An antibody Fv against a CheY-like chemotaxis protein

The starting design was an antibody Fv modelled on a CheY-like chemotaxis protein from the Rhizobium/Agrobacterium group. All structures and outcomes here were predicted by computation, and none was checked by experiment.

Target: MQQNTHEKPIVVLIVEDDALIRMDVADYISRPDITTLEAANADEALQILSERSDVDVIFTDVNMPGSMDGLQLAERVRELQSEIGIIIASGMVRVARSTLPSNAVFYEKPYDLEEVSASIRKLAHAA

Starting design: VH: QVQLLESGAVLARPGTSVKISCKASGFTSTSETDHWVKQRPGQGLEWIGGNLWKDGETMYDPKFQGRVTITADTSTSTVFMELSSLRSEDTAVYYCARNELGDLKYWGQGTLVTVSS VL: DIQMTQSPSSLSASVGDRVTITCKASQDGIILLSWYQQKPEKAPKSLIYYFKNLADGVPSRFSGSGSGTDYTLTISSLQPEDFATYYCLQYYRGKFTFGGGTKVEIK

Here is the predicted structure of the unmutated complex.
């Protein structure tokens, strides 16, 4: 008798301050193999990360209100959990400053959600 | 096959209310928001408001706030729009639309509401 | 609130023509912009979402462009089925706003 192993769903934390956009991204990305979590700002995101150890990927917008923006959040996440995949979506950032980690994926808005979903799977698998 | 099916045409008197429905069927994924759009005869499209299913929150254009109530029933996948204090300028086709991926991707067939004098 | 000024309100064109339709937002910073096609007595049909992404099944002769306050729908080579009314739609923090529409008529 052969035992089957269950593959755990990929857990993605979506950080976006606009409720409609956050729900759209979460709904599109959610799959039988992808579970989504949502945060409206960096502080909520960090709280979720402090309470969970199973987050595989963070998808964050750059422009967010609160104590830190999405780039600052990405740096903090790198410091706290170096294996979490990071996807950053940027708006009209004319003067780009890039100290991004080599394992972060960067999308300029407007982005293709099919490409975002593919990046999520790739980043989660690379861990 | 996916569709949004709206309730039938309505003839109403001024000062009364109308409630119309939009039932989603055939969808394999759950949409996060459904919206109502007005079109007067020979005129353009006008967004009325929407329902955010996850949080149960609603959004309204200020022009309609106070006269429109949008509700939803998750067990039947149906969204409703109730418009009160009807006036002649409320005579229009009312479309429901389902947002997907930041797009009003799916549309109902439209419900004609006629407000007679 | 953000208003959308769509121009022209109507235009006449022939099959094969390049058609451009513009929408101008009253201020910068809109979050979404999309484009819809509507034929008489029919519901609108999605063409472009997230500024420039083609909706499913939309031919590549349609394209969206623009930034800031100025946005354009282009039909590179007009086909007989493209005679319709076109609308832009913007989203900003809880409110959607349609442009006034552009009727594309056969010449």

Numbering runs sequentially along each chain, not by an antibody scheme. Binder residues are marked heavy or light, and unmarked residues are the target's.

The Fv sat across a target helix that mixed hydrophobic and acidic side chains. Heavy L52, heavy K54 and heavy D55 gathered around M23, heavy N99 and the backbone of heavy G102 hydrogen-bonded to D24, and heavy L101 lay against Y28. Light Y91 and light F96 covered L20, while light I31 and light L32 met I21. In a neighbouring loop, P110 supported light Y50 and light F51. Salt bridges joined heavy K54 to E38 and light R93 to D17, and heavy E32 lay near the like charge of D27.

1. The first round made heavy T30A, at a CDR-H1 position with no lasting target contact. Our calculations indicated that it was roughly neutral toward complex formation, and the starting design remained the baseline. The alanine made no steady contact either, which probably explains the indifference, although heavy K54 lost its packing against E38.

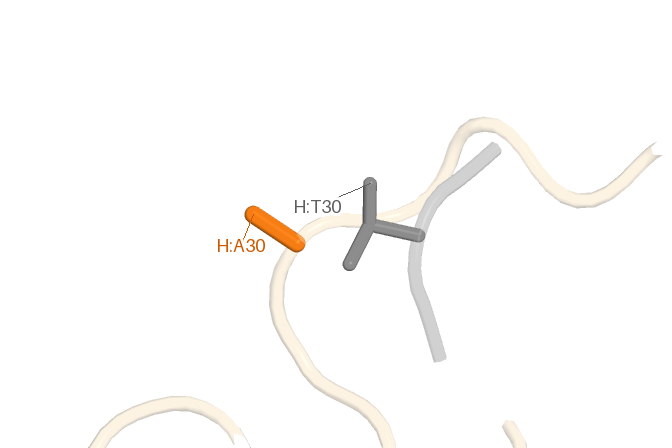
Heavy T30A, with the old side chain gray and the new one orange; target residues, blue in other close-ups, are too distant to appear. These views use one predicted model apiece and draw its polar contacts as dashes; the description keeps to bonds found in a majority of the models.

2. Light Y91T replaced a CDR-L3 tyrosine that hydrogen-bonded to D18 and rested against D18 and L20. The variant's predicted affinity was lower than the baseline's, and it was dropped. It could not be placed reliably on the target. Threonine keeps a hydroxyl but is probably too short to reach D18 while covering L20.

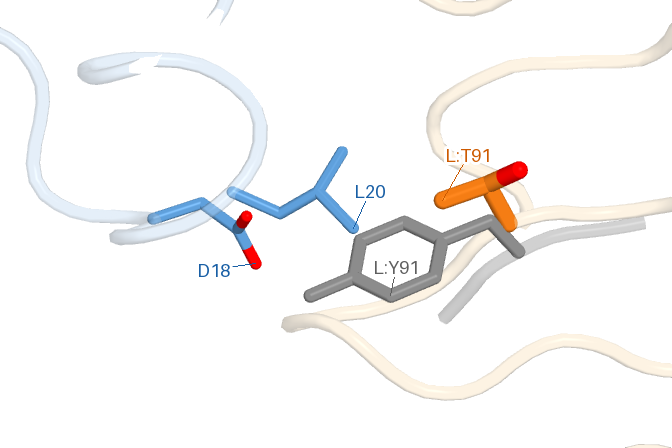
Light Y91T, overlaid on the earlier pose beside D18 and L20.

3. This round paired heavy M59L with light Y50A. The methionine had only grazed L20, while the tyrosine lay against P110. With both mutations made, recognition was predicted to deteriorate, so neither was kept. No dependable pose emerged. Losing the aromatic ring was a plausible cause, but the two effects were not separated.

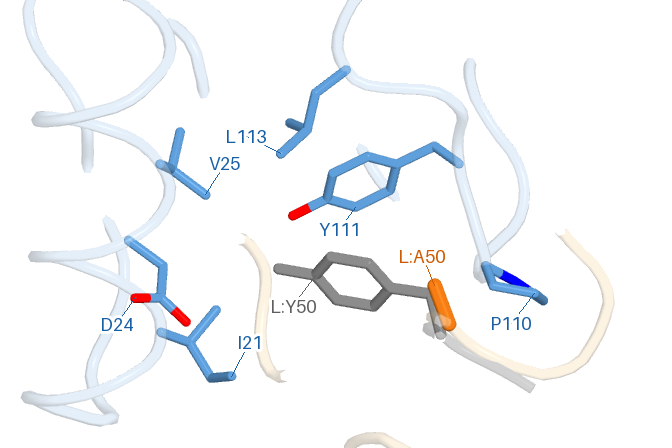
Light Y50A, overlaid on the earlier pose near I21, D24, P110 and L113.

4. Heavy K54R exchanged a CDR-H2 lysine that touched M23 and formed a salt bridge with E38. There was reason to expect neither stronger nor weaker binding, and the baseline stood. Arginine retained the M23 contact and the salt bridge, suggesting that either long, positive side chain could serve.

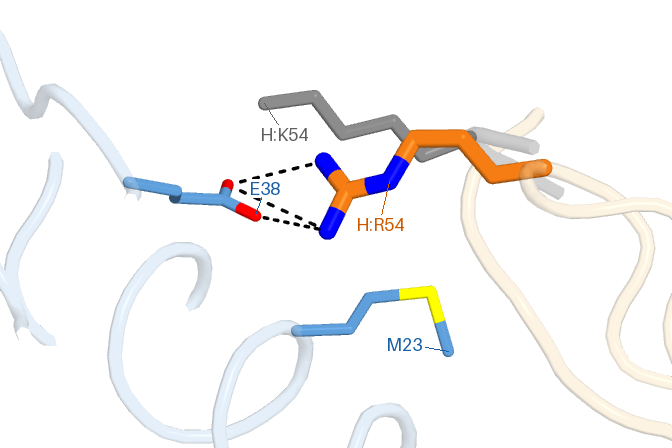
Heavy K54R with target M23 and E38.

5. Heavy E100R reversed the charge of a CDR-H3 residue that had no steady target contact. Our calculations indicated that it favored complex formation, and it entered the baseline. The arginine had no steady partner in this model either. However, heavy S31 now touched D27, heavy E32 no longer lay close to that acid, and heavy K54 lost its packing on E38. The gain may have reflected a better charge match with the acidic helix.

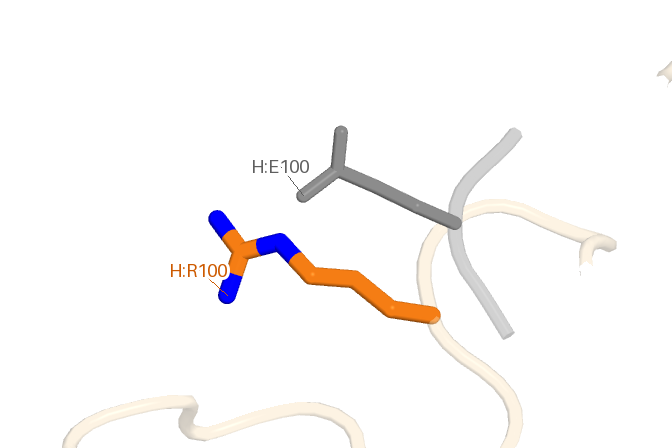
Heavy E100R, with no target residue near enough to draw.

6. Heavy L52E and heavy K54Y altered CDR-H2 together. The leucine had touched A19 and M23, and the lysine had touched M23 and paired with E38. Predicted affinity was far lower than the baseline's, and the pair was discarded. The pose was uncertain. Adding an acid beside hydrophobic residues and removing a salt bridge could both have contributed.

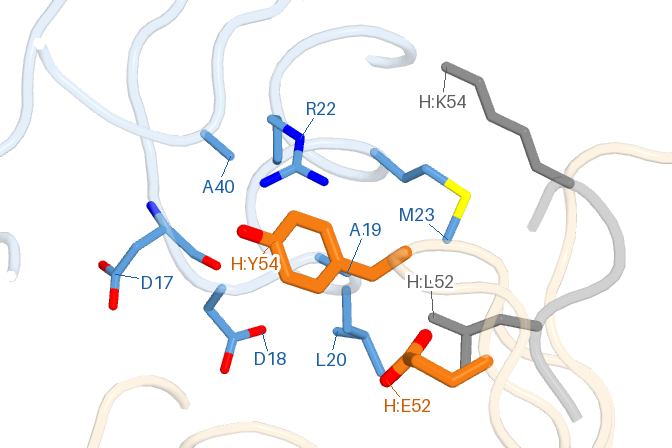
Heavy L52E and heavy K54Y, overlaid on the earlier pose near A19, L20, R22 and M23.

7. Heavy S31T added a methyl group to a CDR-H1 serine lying against D27. With this mutation, recognition was expected to continue essentially unaltered, so serine stayed. Threonine kept the contact and added a hydrogen bond to D27. Such a bond may earn little when it merely replaces bonds to water.

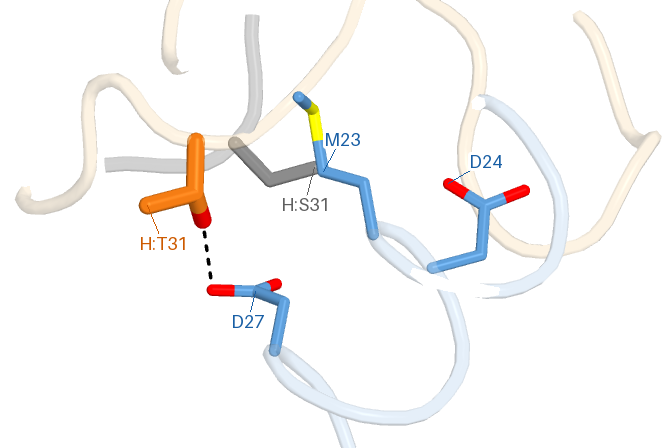
Heavy S31T with target M23, D24 and D27.

8. Heavy N99V and light L32G replaced, respectively, a hydrogen-bond partner of D24 and a leucine resting on I21. There was reason to expect much weaker binding, and the baseline was retained. The model settled on no reliable pose. Glycine may have uncovered I21 and loosened CDR-L1, and valine's side chain cannot hydrogen-bond, but neither mutation could be blamed individually.

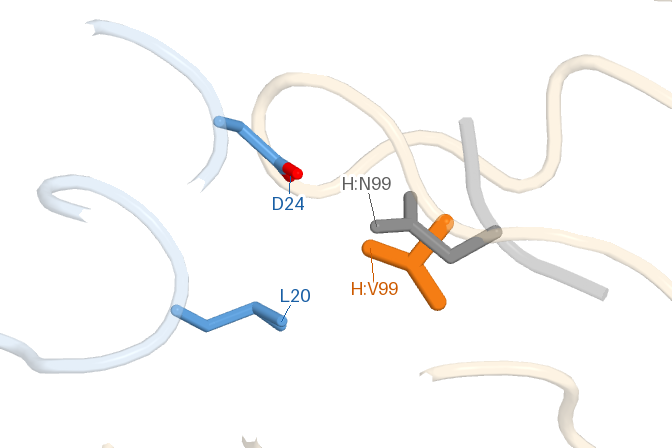
Heavy N99V with target L20 and D24.

9. Light I31T came with light Y91P. The isoleucine had contacted I21, and the tyrosine had bonded to D18 while covering L20 and I21. Our calculations indicated that the pair strongly disfavored complex formation, and it was rejected. New contacts could not be assigned with confidence. Both mutations probably removed hydrophobic cover from the helix, and proline may also have distorted CDR-L3.

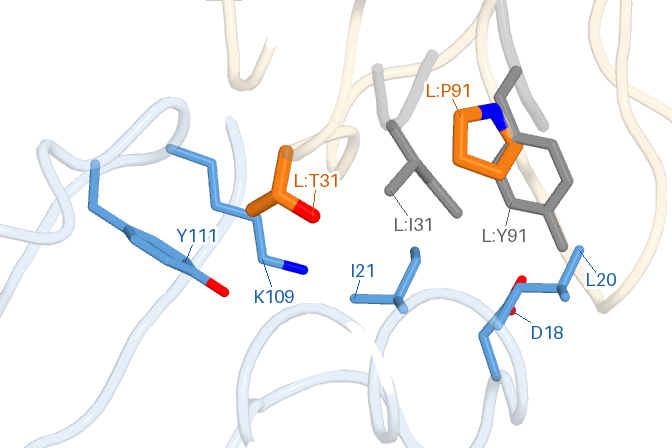
Light I31T and light Y91P with target D18, L20, I21, K109 and Y111.

10. Light R93E reversed a charge in CDR-L3, where the arginine by now only brushed D18. Predicted affinity was far higher, and the variant became the baseline. Glutamate likewise only brushed D18, so its own contacts did not explain the result, which was surprising beside an acid. Elsewhere, light I31 gained K109 and Y111, light Y50 gained L113, and heavy S31 left D27. The benefit may have come indirectly, through better seating of the light chain.

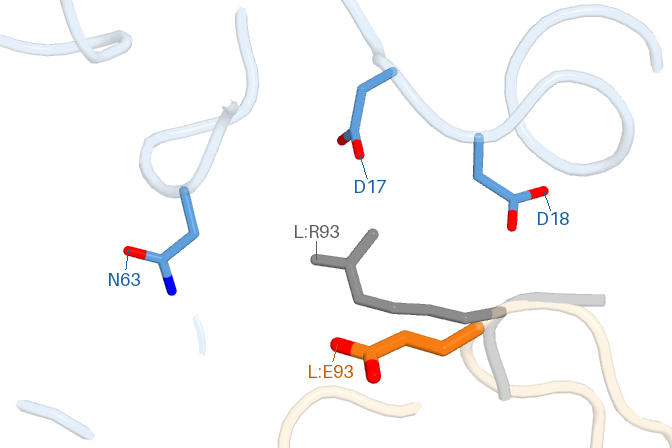
Light R93E with target D17, D18 and N63.

11. Light Y50L and light Y91L exchanged two tyrosines for leucines. The first had lain against Y28 and L113, and the second had bonded to D18 and touched L20 and I21. With both replaced, recognition was predicted to deteriorate sharply, so the tyrosines stayed. No trustworthy pose was found. Hydrophobicity alone was apparently insufficient at one or both sites.

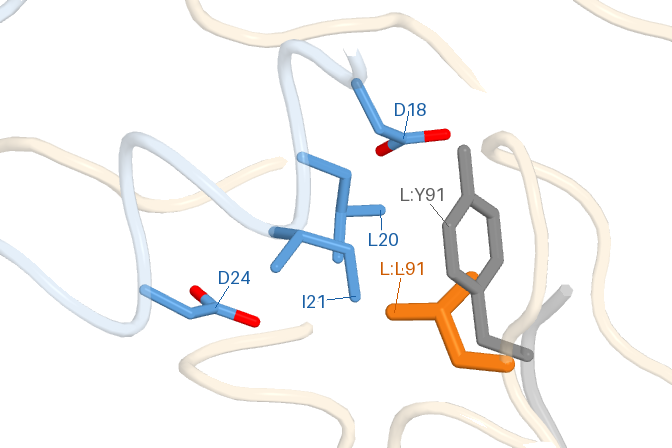
Light Y91L, overlaid on the earlier pose beside D18, L20, I21 and D24.

12. Light G94D gave a side chain to a CDR-L3 glycine that scarcely reached D18. There was reason to expect weaker binding, and glycine was kept. The aspartate lay close to D18, making repulsion the likely cause. An acid that helped at one position thus did not suit the next.

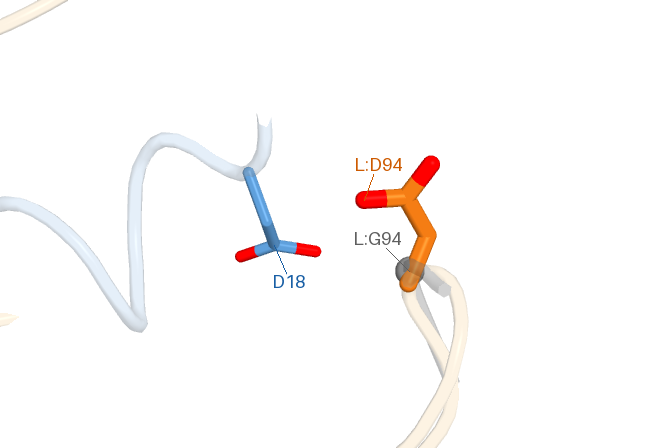
Light G94D with target D18.

13. Light F51T replaced the CDR-L2 ring resting on P110. Our calculations indicated that it strongly disfavored complex formation, and it was set aside. Threonine hardly reached P110, and light I31 lost K109 and Y111. Aromatic rings pack well against proline, and this one probably steadied the neighbouring contacts too.

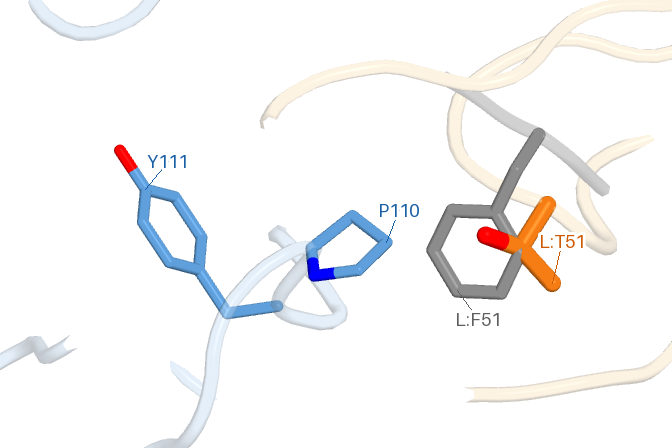
Light F51T with target P110 and Y111.

14. Light D28N neutralized a CDR-L1 aspartate that touched M92 and hydrogen-bonded to its backbone. Predicted affinity was similar, and the baseline did not change. Asparagine gave up those contacts and merely skimmed G91, suggesting that the M92 interaction offered little net benefit.

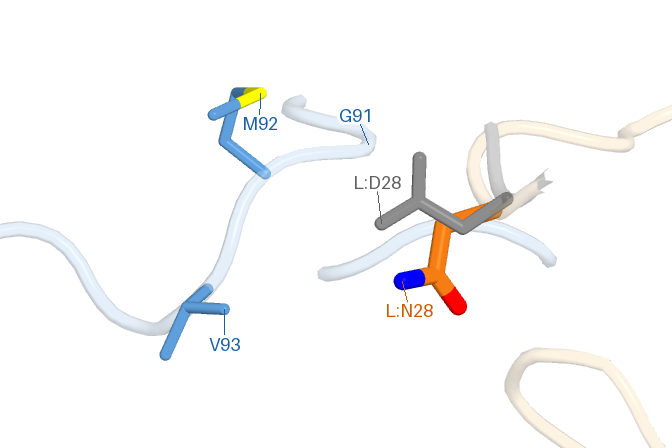
Light D28N with target G91, M92 and V93.

15. Heavy N99F was combined with light F51Y. The asparagine had hydrogen-bonded to D24, and the light-chain ring had rested on P110. With both mutations made, recognition was predicted to improve, and both joined the baseline. Heavy F99 lay against L20 and D24, light Y51 preserved the P110 contact, and light Y50 gained a hydrogen bond to D24. Added packing and a replacement partner for D24 may explain the gain, though neither mutation was tested alone.

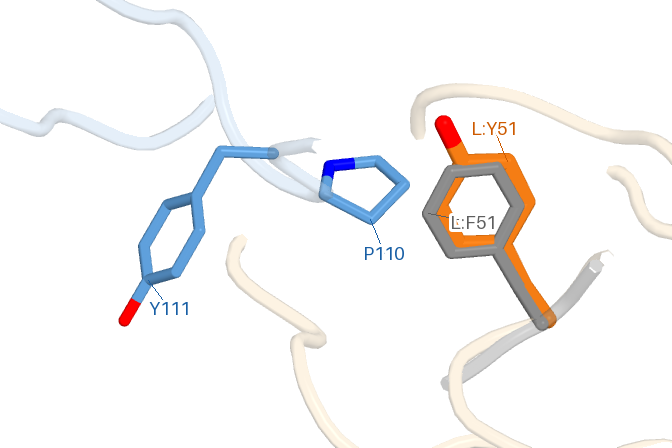
Light F51Y with target P110 and Y111.

16. Heavy G102N enlarged the CDR-H3 glycine whose backbone bonded to D24. There was reason to expect much weaker binding, and the mutation was not kept. The backbone bond survived, but the pose shifted. Heavy L101 lost D27 and light D28 lost M92, while heavy S29 gained a hydrogen bond to D27 and light Y50 met P110. The site probably needed glycine's small size or backbone freedom.

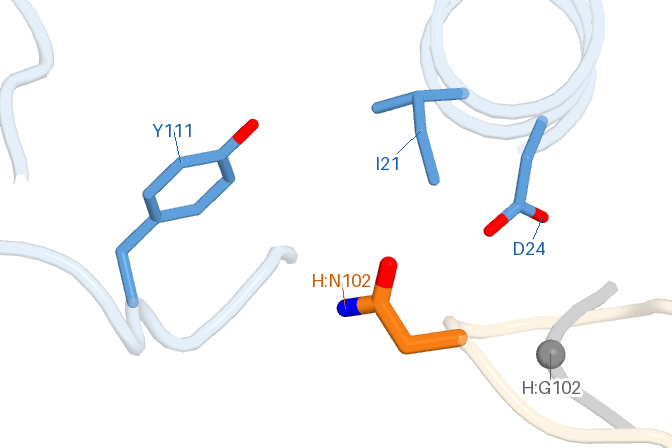
Heavy G102N with target I21, D24 and Y111.

The best design came from round 15 and carried heavy N99F, heavy E100R, light F51Y and light R93E. It was predicted to bind far better than the start. Its interface was modelled with confidence and included salt bridges from heavy R100 to D27 and from light K52 to D112.

Final design: VH: QVQLLESGAVLARPGTSVKISCKASGFTSTSETDHWVKQRPGQGLEWIGGNLWKDGETMYDPKFQGRVTITADTSTSTVFMELSSLRSEDTAVYYCARFRLGDLKYWGQGTLVTVSS VL: DIQMTQSPSSLSASVGDRVTITCKASQDGIILLSWYQQKPEKAPKSLIYYYKNLADGVPSRFSGSGSGTDYTLTISSLQPEDFATYYCLQYYEGKFTFGGGTKVEIK

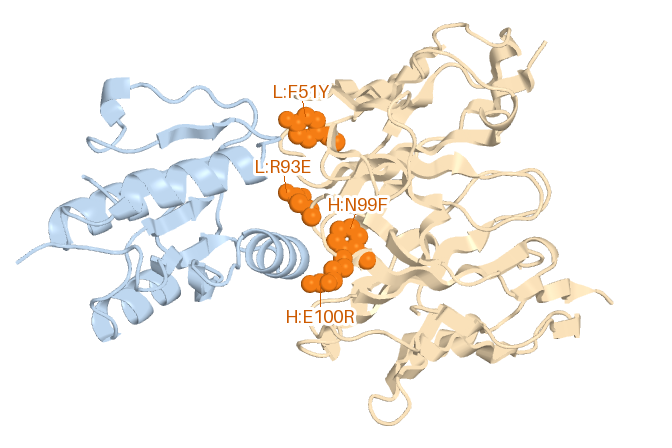
The whole final complex, with the target pale blue, the binder pale orange and side chains that differ from the start as orange spheres.

The predictions favored a binder that covered L20, I21 and M23 while offering polar partners to the surrounding acids. On the light chain, the clearest preferences were tyrosine at 91, spanning D18 and the helix, and an aromatic ring at 51 against P110. Glutamate at light 93 was also favored, apparently indirectly. On the heavy chain, they favored glycine at 102 beside D24 and arginine at 100, and accepted lysine or arginine at 54 facing E38.

Evidence from paired mutations was less certain, but supported phenylalanine at heavy 99, tyrosine at light 50, and hydrophobic side chains at heavy 52, light 31 and light 32. The predictions disfavored removing the light-chain rings at 51 and 91, enlarging heavy G102 to asparagine, and placing an acid at light 94 next to D18.